User: What do the target and the starting binder look like together?

Target, the Actinomycetes cell division protein ZapE: MEKSPGKRGRSTLRFLDGPHGALLLGPVGVGKTHLATTLGHIAVRRRIPTLMLRADAMFKRLKASRLDNSTEAEMRRLAQIRLLIIDDFALQPMDATATADFYELVVARHQRASTVLTSNRSPDEWLAIMTDPLLAQSAVDRLTSTAHELVIEGQSYRRRQKPSVDTSPATADHPQ

Starting minibinder: MSEEEFELSESSSSSSSEEEDYQEAYDVLRKYGLANPEQSKKNIEILREFLSGLFRESEEESQ

Co-folded model of the target and the binder:
Amino acid sequence: MEKSPGKRGRSTLRFLDGPHGALLLGPVGVGKTHLATTLGHIAVRRRIPTLMLRADAMFKRLKASRLDNSTEAEMRRLAQIRLLIIDDFALQPMDATATADFYELVVARHQRASTVLTSNRSPDEWLAIMTDPLLAQSAVDRLTSTAHELVIEGQSYRRRQKPSVDTSPATADHPQ
Amino acid sequence: MSEEEFELSESSSSSSSEEEDYQEAYDVLRKYGLANPEQSKKNIEILREFLSGLFRESEEESQ
């Protein structure tokens, strides 16, 4: 055991003790986004800088940043935030630019900052929607090597969010 | 941008205990995980490991 100060003070497995991410996986509507949002609120309460955004919005913003030459700044912002939560990853196919941007982001954050992804596809399925198989495999390998995988099964929450308050069943009798 | 993302750096003066934070996350997970109790138990353990790592990094200070 090492008592030296510093971020690596107790690490006997420094290459494995870096920040870990989480993959929240499961079918559409099983609460992945709700859980991810909750994790974000918890992080903020603990003063951990946190950014949450949809994957498609993130890639769109990176593409748009090329028009005003702000891509380096945008990528740096995404790479440096302590907790980055990317919602609905791999919902749609990723073109070459999105794939390369994702790869760069994963490499920049690997073992330096925590990334949470939600997806209705497993990591093996992500390769099918990415362009450039070598970049895709390298990014996915890095991401999954230091991420906890949390598979959520259950009834689709989205279908139960319909306005059904009018059908509230319970009238409280005196159960005491 | 601001409406589709959370960049949170506000004063988080209300400090919750680690156990309260774990419980909040467990409650959300339990809400959706009833179909497979064994997977739910595994997921709770995984969630705890992730959060404890995240909290440790935020508390860690080089001295």

Reply: The binder's second helix lies along the target's H34, L35, T38 and I42, while its D21 and E24 form salt bridges with the target's R45. Its third helix sets I46, L47 and F50 against a largely hydrophobic surface that includes the target's L39, V116 and L150. Its first helix reaches the target's R61 and R77. All structures and binding effects here are computed, and no binder has been made or measured.

User: The first trial changes the binder by A25Y/L47V. What happens?

Reply: A25 grazes the target's L35, T38, L39 and I42, and L47 rests on the target's L35, L39 and L150. The variant is a far poorer predicted binder. Y25 presses against the target helix, while V47 keeps only faint contacts. Crowding at one site and lost packing at the other could both contribute.

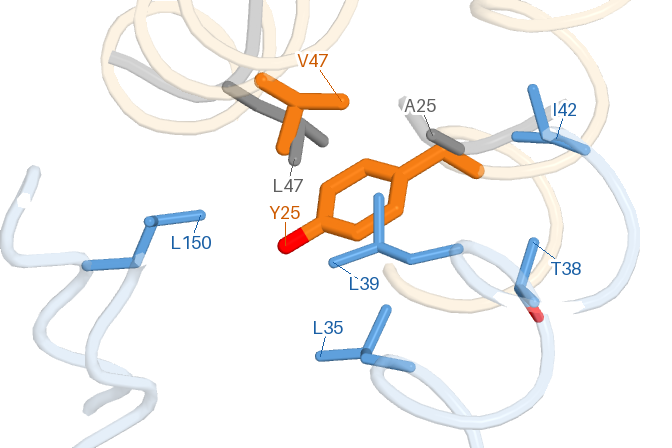
A25Y/L47V near target L35, T38, L39, I42 and L150, with old side chains gray, new ones orange and target residues blue. Each close-up shows one of several predicted models, with close polar atoms joined by dashes; the text goes by what most predictions agree on, which may be fewer bonds.

User: What about S9A?

Reply: S9, in the first helix, has no lasting target contact. Predicted affinity stays about level. Alanine makes none either, so the start remains the working design.

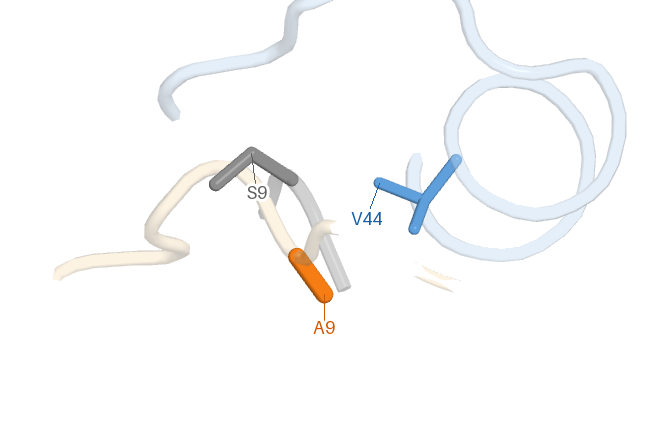
S9A with target V44.

User: And Y32W/G33K?

Reply: Y32 lies against the target's V30, G31 and H34, hydrogen bonding to the histidine; G33 is a free loop residue. The pair is expected to reduce affinity. W32 bonds to the target's V30 backbone but loses H34, K33 finds no partner, and the pose shifts. Either the bulkier ring or the loss of a flexible glycine may be responsible.

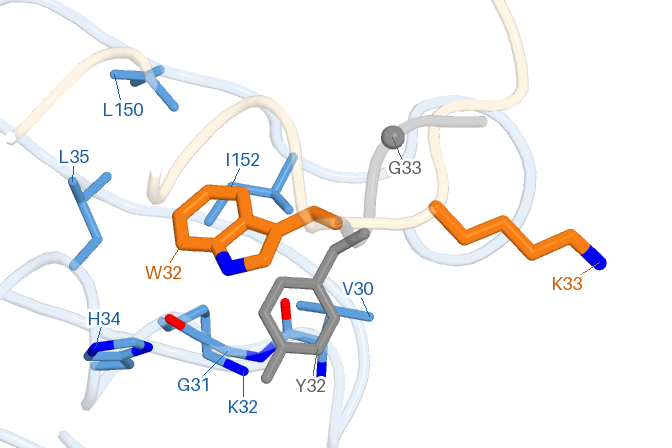
Y32W/G33K near target V30, G31, H34, L35 and I152.

User: How does S12G/E57A fare?

Reply: S12 sits in a loop without steady contact, and E57, in the third helix, touches the target's P19. The prediction hardly moves. G12 stays free and A57 only brushes the target's R82, suggesting that the proline contact contributes little.

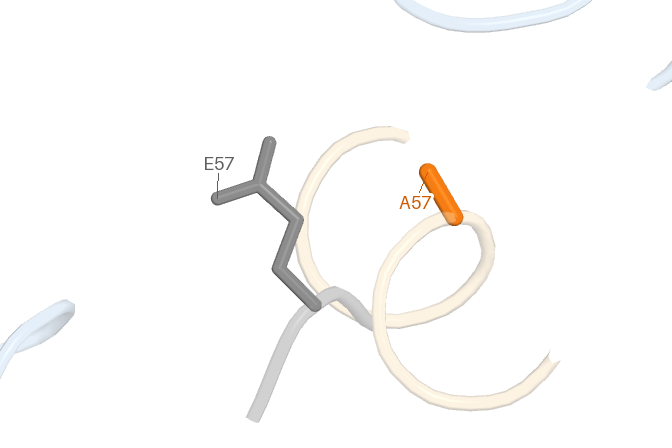
E57A, with the old binder overlaid on the new pose and no target residue close enough to draw.

User: What does I46L do?

Reply: I46 covers the target's strand residues H148, E149 and L150. Expected affinity is essentially unchanged. Leucine keeps H148 and L150, so a similarly sized hydrophobic group seems to serve as well.

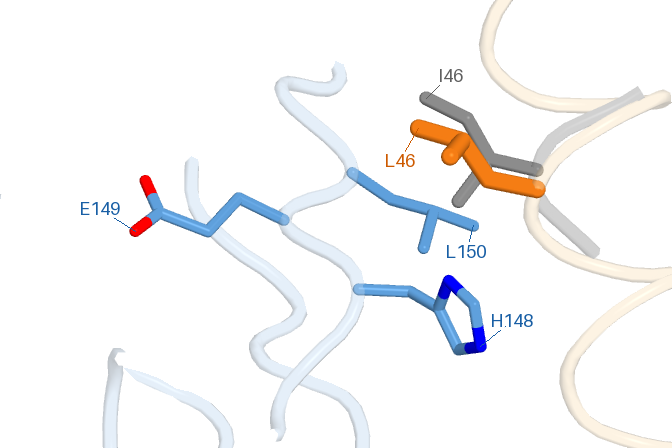
I46L against target H148, E149 and L150.

User: Next is M1L/L34N.

Reply: M1 grazes the target's R61, and L34, in the loop after the second helix, has no steady partner. This is a better predicted binder and becomes the working design. L1 makes no lasting contact, while N34 lightly meets the target from V151 to Q155. Asparagine may suit the turn better, but such faint contacts explain little, and neither change is tried alone.

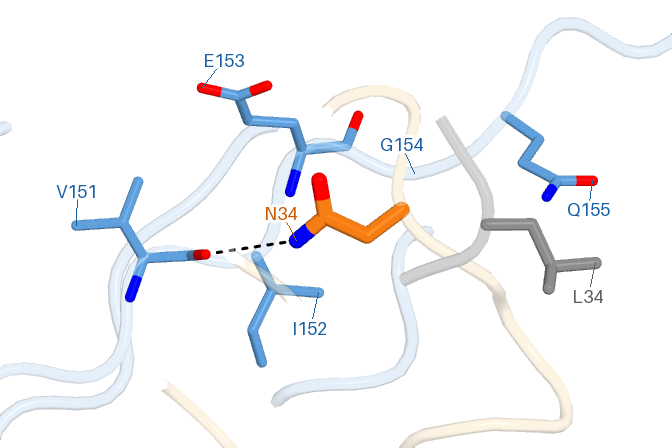
L34N beside target V151 to Q155, with the old binder overlaid on the new pose.

User: Building on that, what about E18S/Y32E?

Reply: E18 brushes the target's R46, and Y32 still meets the target's V30, G31 and H34. Affinity is expected to fall. S18 remains marginal, and E32 keeps the same partners, including the hydrogen bond. Losing the ring's broad surface could matter, though this pair cannot show it.

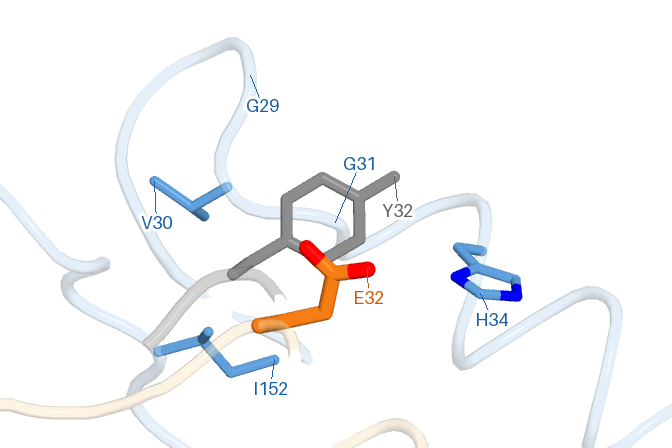
Y32E near target V30, G31 and H34.

User: And F6Y/E57R?

Reply: F6 leans on the target's M52, and E57 on the target's P19. The variant is neither a better nor a poorer predicted binder. Both contacts survive, and Y6 bonds backbone to backbone with that methionine. Even a reversed charge at 57 appears tolerated.

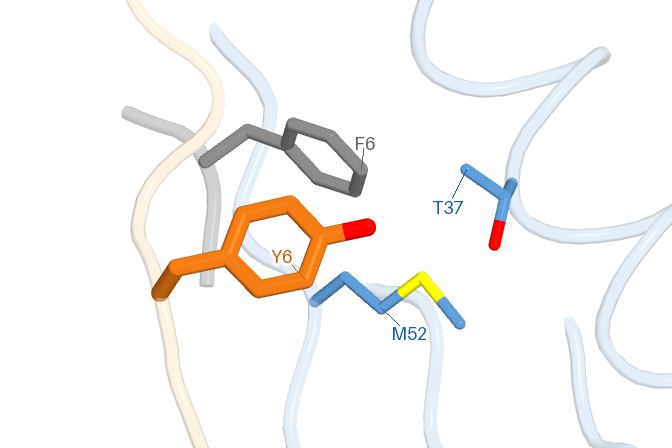
F6Y with target T37 and M52, the old binder overlaid on the new pose.

User: What comes of F6S/K31R?

Reply: F6 touches the target's M52, while K31, in the second helix, skims the target's H34. Predicted binding holds steady. Neither new residue keeps a stable contact, which suggests both positions are peripheral.

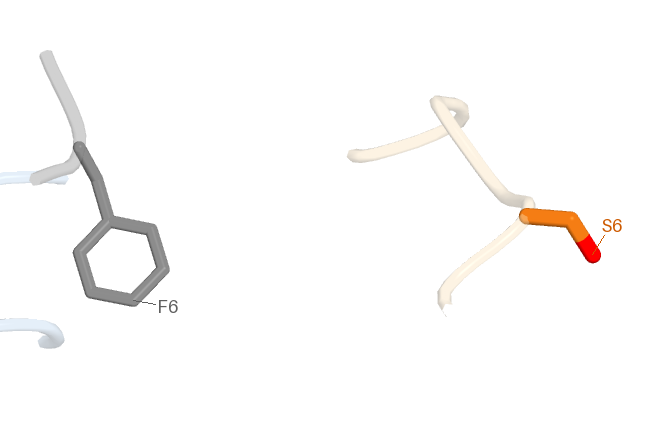
F6S, with the old binder overlaid on the new pose and no target residue near enough to draw.

User: How about N36D/F55L?

Reply: The loop residue N36 lightly touches the target's E153, and F55 spans the target's I42 and R46. The result is a poorer predicted binder. D36 loses its contact, and L55 no longer reaches the isoleucine. Repulsion between the acids, reduced hydrophobic cover, or both could be the cause.

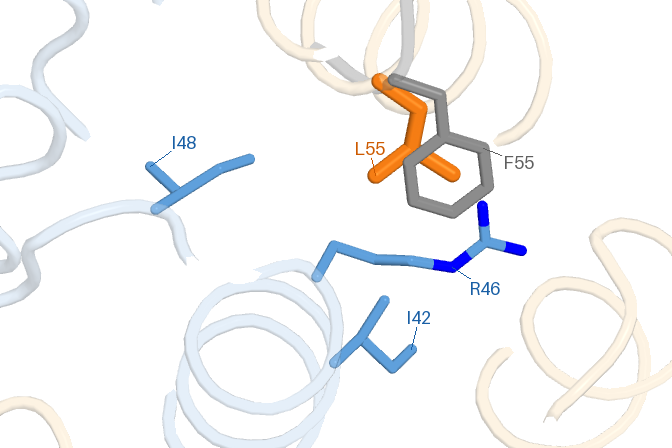
F55L near target I42, R46 and I48.

User: What does Y32E do alone?

Reply: It removes the ring lying across the target's V30, G31 and H34, and is expected to reduce affinity. Glutamate keeps the histidine hydrogen bond but leaves the valine. That bond is apparently not enough without the aromatic surface.

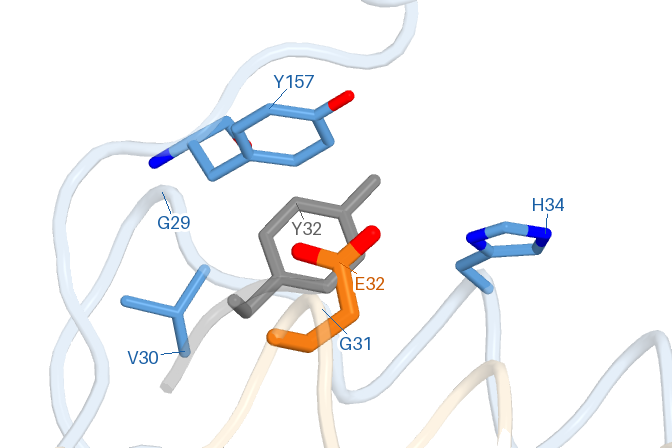
Y32E with target G29, V30, G31, H34 and Y157.

User: And S16W/N43W?

Reply: S16 bonds through its backbone to the target's R46, and N43 bonds to the backbone of the target's V151. Together the changes give a poorer predicted binder. Both tryptophans keep those bonds and add packing, W16 with the target's R45 and W43 with the target's L150 and I152. However, the binder's I46 loses the target's H148, and its L47 loses the target's L39, so the bulk may be displacing the third helix.

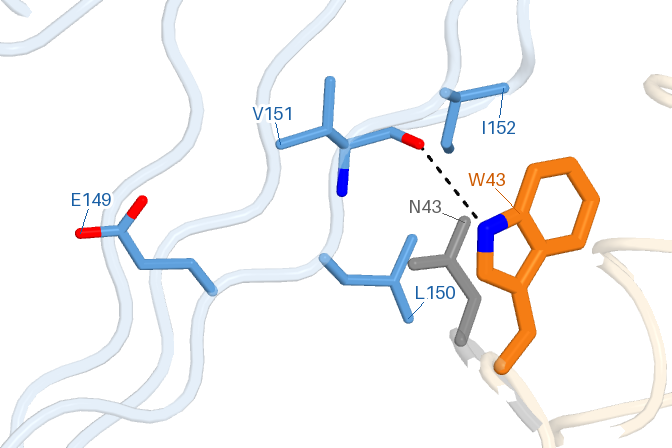
N43W beside target E149 to I152.

User: What about S58A?

Reply: S58, late in the third helix, rests against the target's I48. The change is expected to enhance affinity and joins the working design. Alanine keeps that contact, while the binder's L47 gains the target's L35 and its L51 gains the target's I42. A methyl group favors helix and suits a nonpolar neighbor, which may help the whole helix settle.

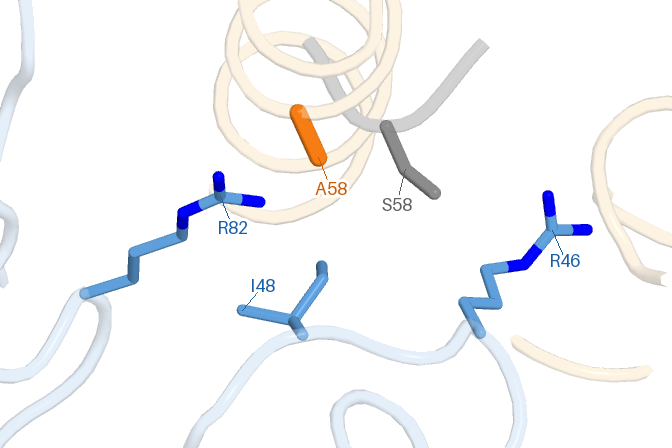
S58A near target R46, I48 and R82.

User: From there, what does E5D/Y32E give?

Reply: E5 has no steady contact in this design, and Y32 holds its usual place by the target's V30, G31 and H34. Predicted affinity drops. D5 only grazes the target around R61 and R77, E32 leaves the valine, and the binder's L47, F50 and L51 each lose some hydrophobic packing.

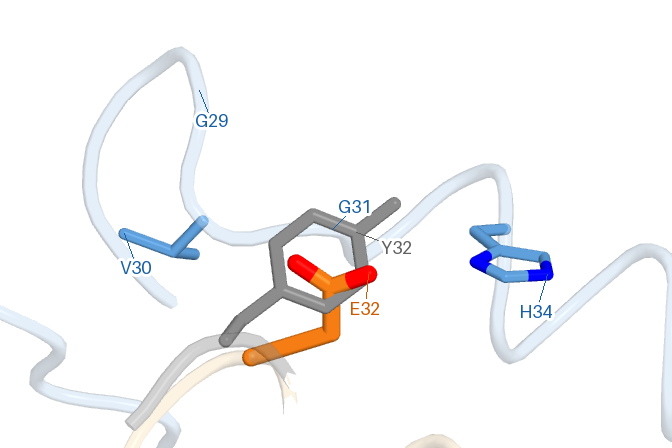
Y32E beside target G29, V30, G31 and H34.

User: And Y32E by itself on this working design?

Reply: The tyrosine starts with those same partners, and replacing it again yields a poorer predicted binder. The same third-helix contacts disappear, so E5D is not needed for that loss. The ring may help seat the wider interface.

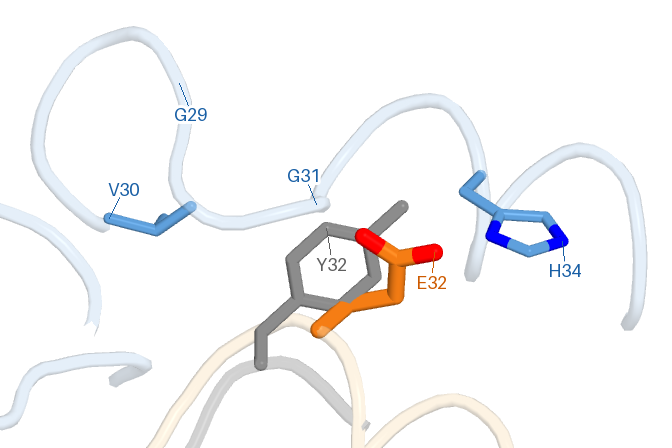
Y32E with target G29 to G31 and H34.

User: How does G53A/E57D turn out?

Reply: G53, in the third helix, has no stable partner, and E57 touches the target's P19. The pair is expected to reduce affinity. A53 adds no contact, and D57 just skims the target's G18, P19 and H20. Since variants with alanine or arginine at 57 hold level, lost contact is an unlikely explanation. Aspartate's low helix propensity might matter, but G53A cannot be excluded.

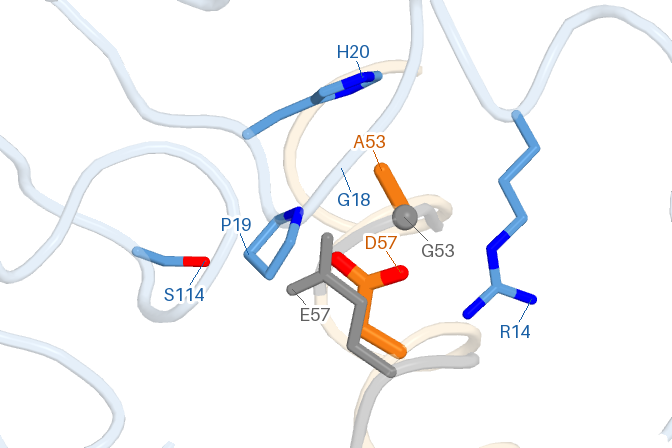
G53A/E57D near target R14, G18, P19, H20 and S114.

User: What about A25L/I46V?

Reply: A25 lightly faces the target helix from L35 to I42, and I46 covers the target's H148 to L150. This makes a poorer predicted binder. L25 presses on the target's T38, L39 and I42, V46 loses the target's E149, and the binder's L29 leaves the target's I152. As with tyrosine, extra bulk at 25 may push the helices apart, although the smaller valine could also contribute.

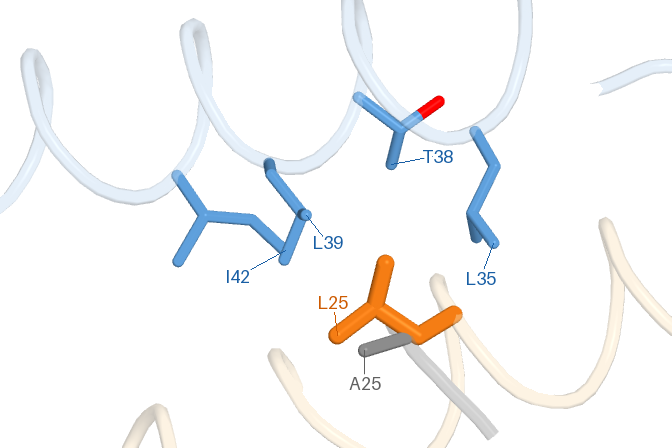
A25L against target L35, T38, L39 and I42.

User: And S12G alone?

Reply: S12 makes no steady contact with the target. Expected affinity is about the same. Glycine makes none either, consistent with a loop outside the interface.

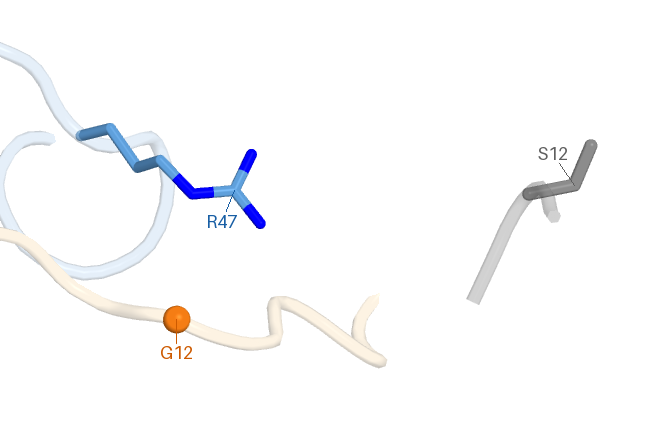
S12G with target R47, the old binder overlaid on the new pose.

User: What does I46L do in this background?

Reply: I46 still lies over the target's H148, E149 and L150. Once more, predicted binding is little changed. Leucine gives up only the glutamate, so that contact seems dispensable.

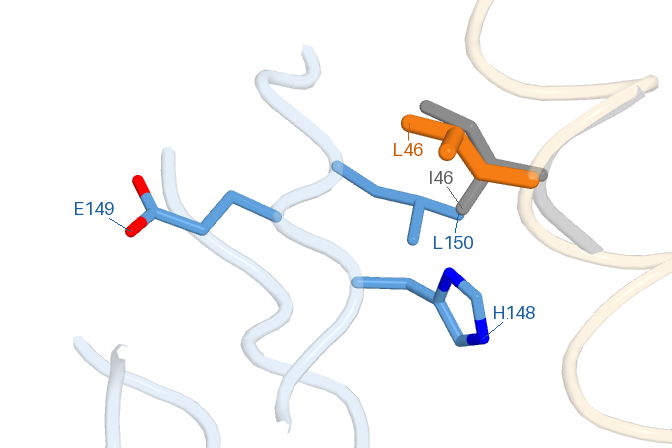
I46L beside target H148, E149 and L150.

User: Which design comes out best overall?

Reply: The one carrying M1L/L34N/S58A. It is a far better predicted binder than the start, with a confidently modelled interface.

Final sequence: LSEEEFELSESSSSSSSEEEDYQEAYDVLRKYGNANPEQSKKNIEILREFLSGLFREAEEESQ

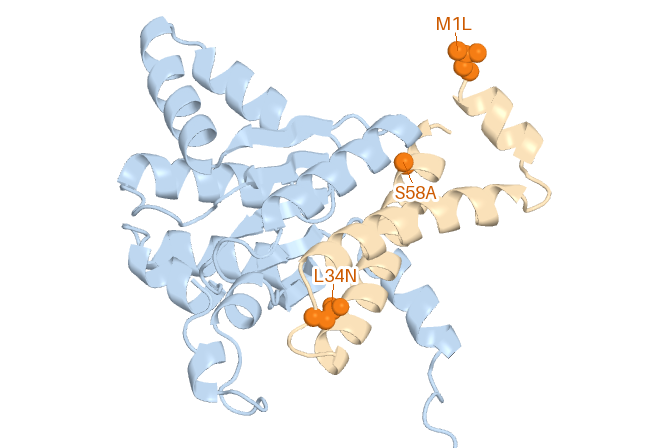
The final complex, with the target pale blue, the binder pale orange and the side chains that differ from the start as orange spheres.

User: So what does this target want from a binder?

Reply: The predictions favor a close hydrophobic fit. The binder's V28, L47, F50, L51 and F55 cover the target's L35, L39, I42 and neighboring strands, with isoleucine or leucine at 46 over the target's H148 and L150. At the edges, the binder's D21 and E24 pair with the target's R45, and its N43 bonds to the target's V151 backbone. Of these, V28, F50, L51, D21 and E24 are never varied, so their roles rest on the structures alone.

The clearest preferences are tyrosine over glutamate at binder position 32, beside the target's V30 and H34, and alanine over serine at 58, against the target's I48. L34N is favored together with M1L, while positions 6, 9 and 12 appear permissive.

Paired changes argue more tentatively against bulk at 25 and 43, smaller side chains at 47 and 55, and aspartate at 36 or 57. Added contacts do not seem to raise predicted affinity when they disturb the packing around them.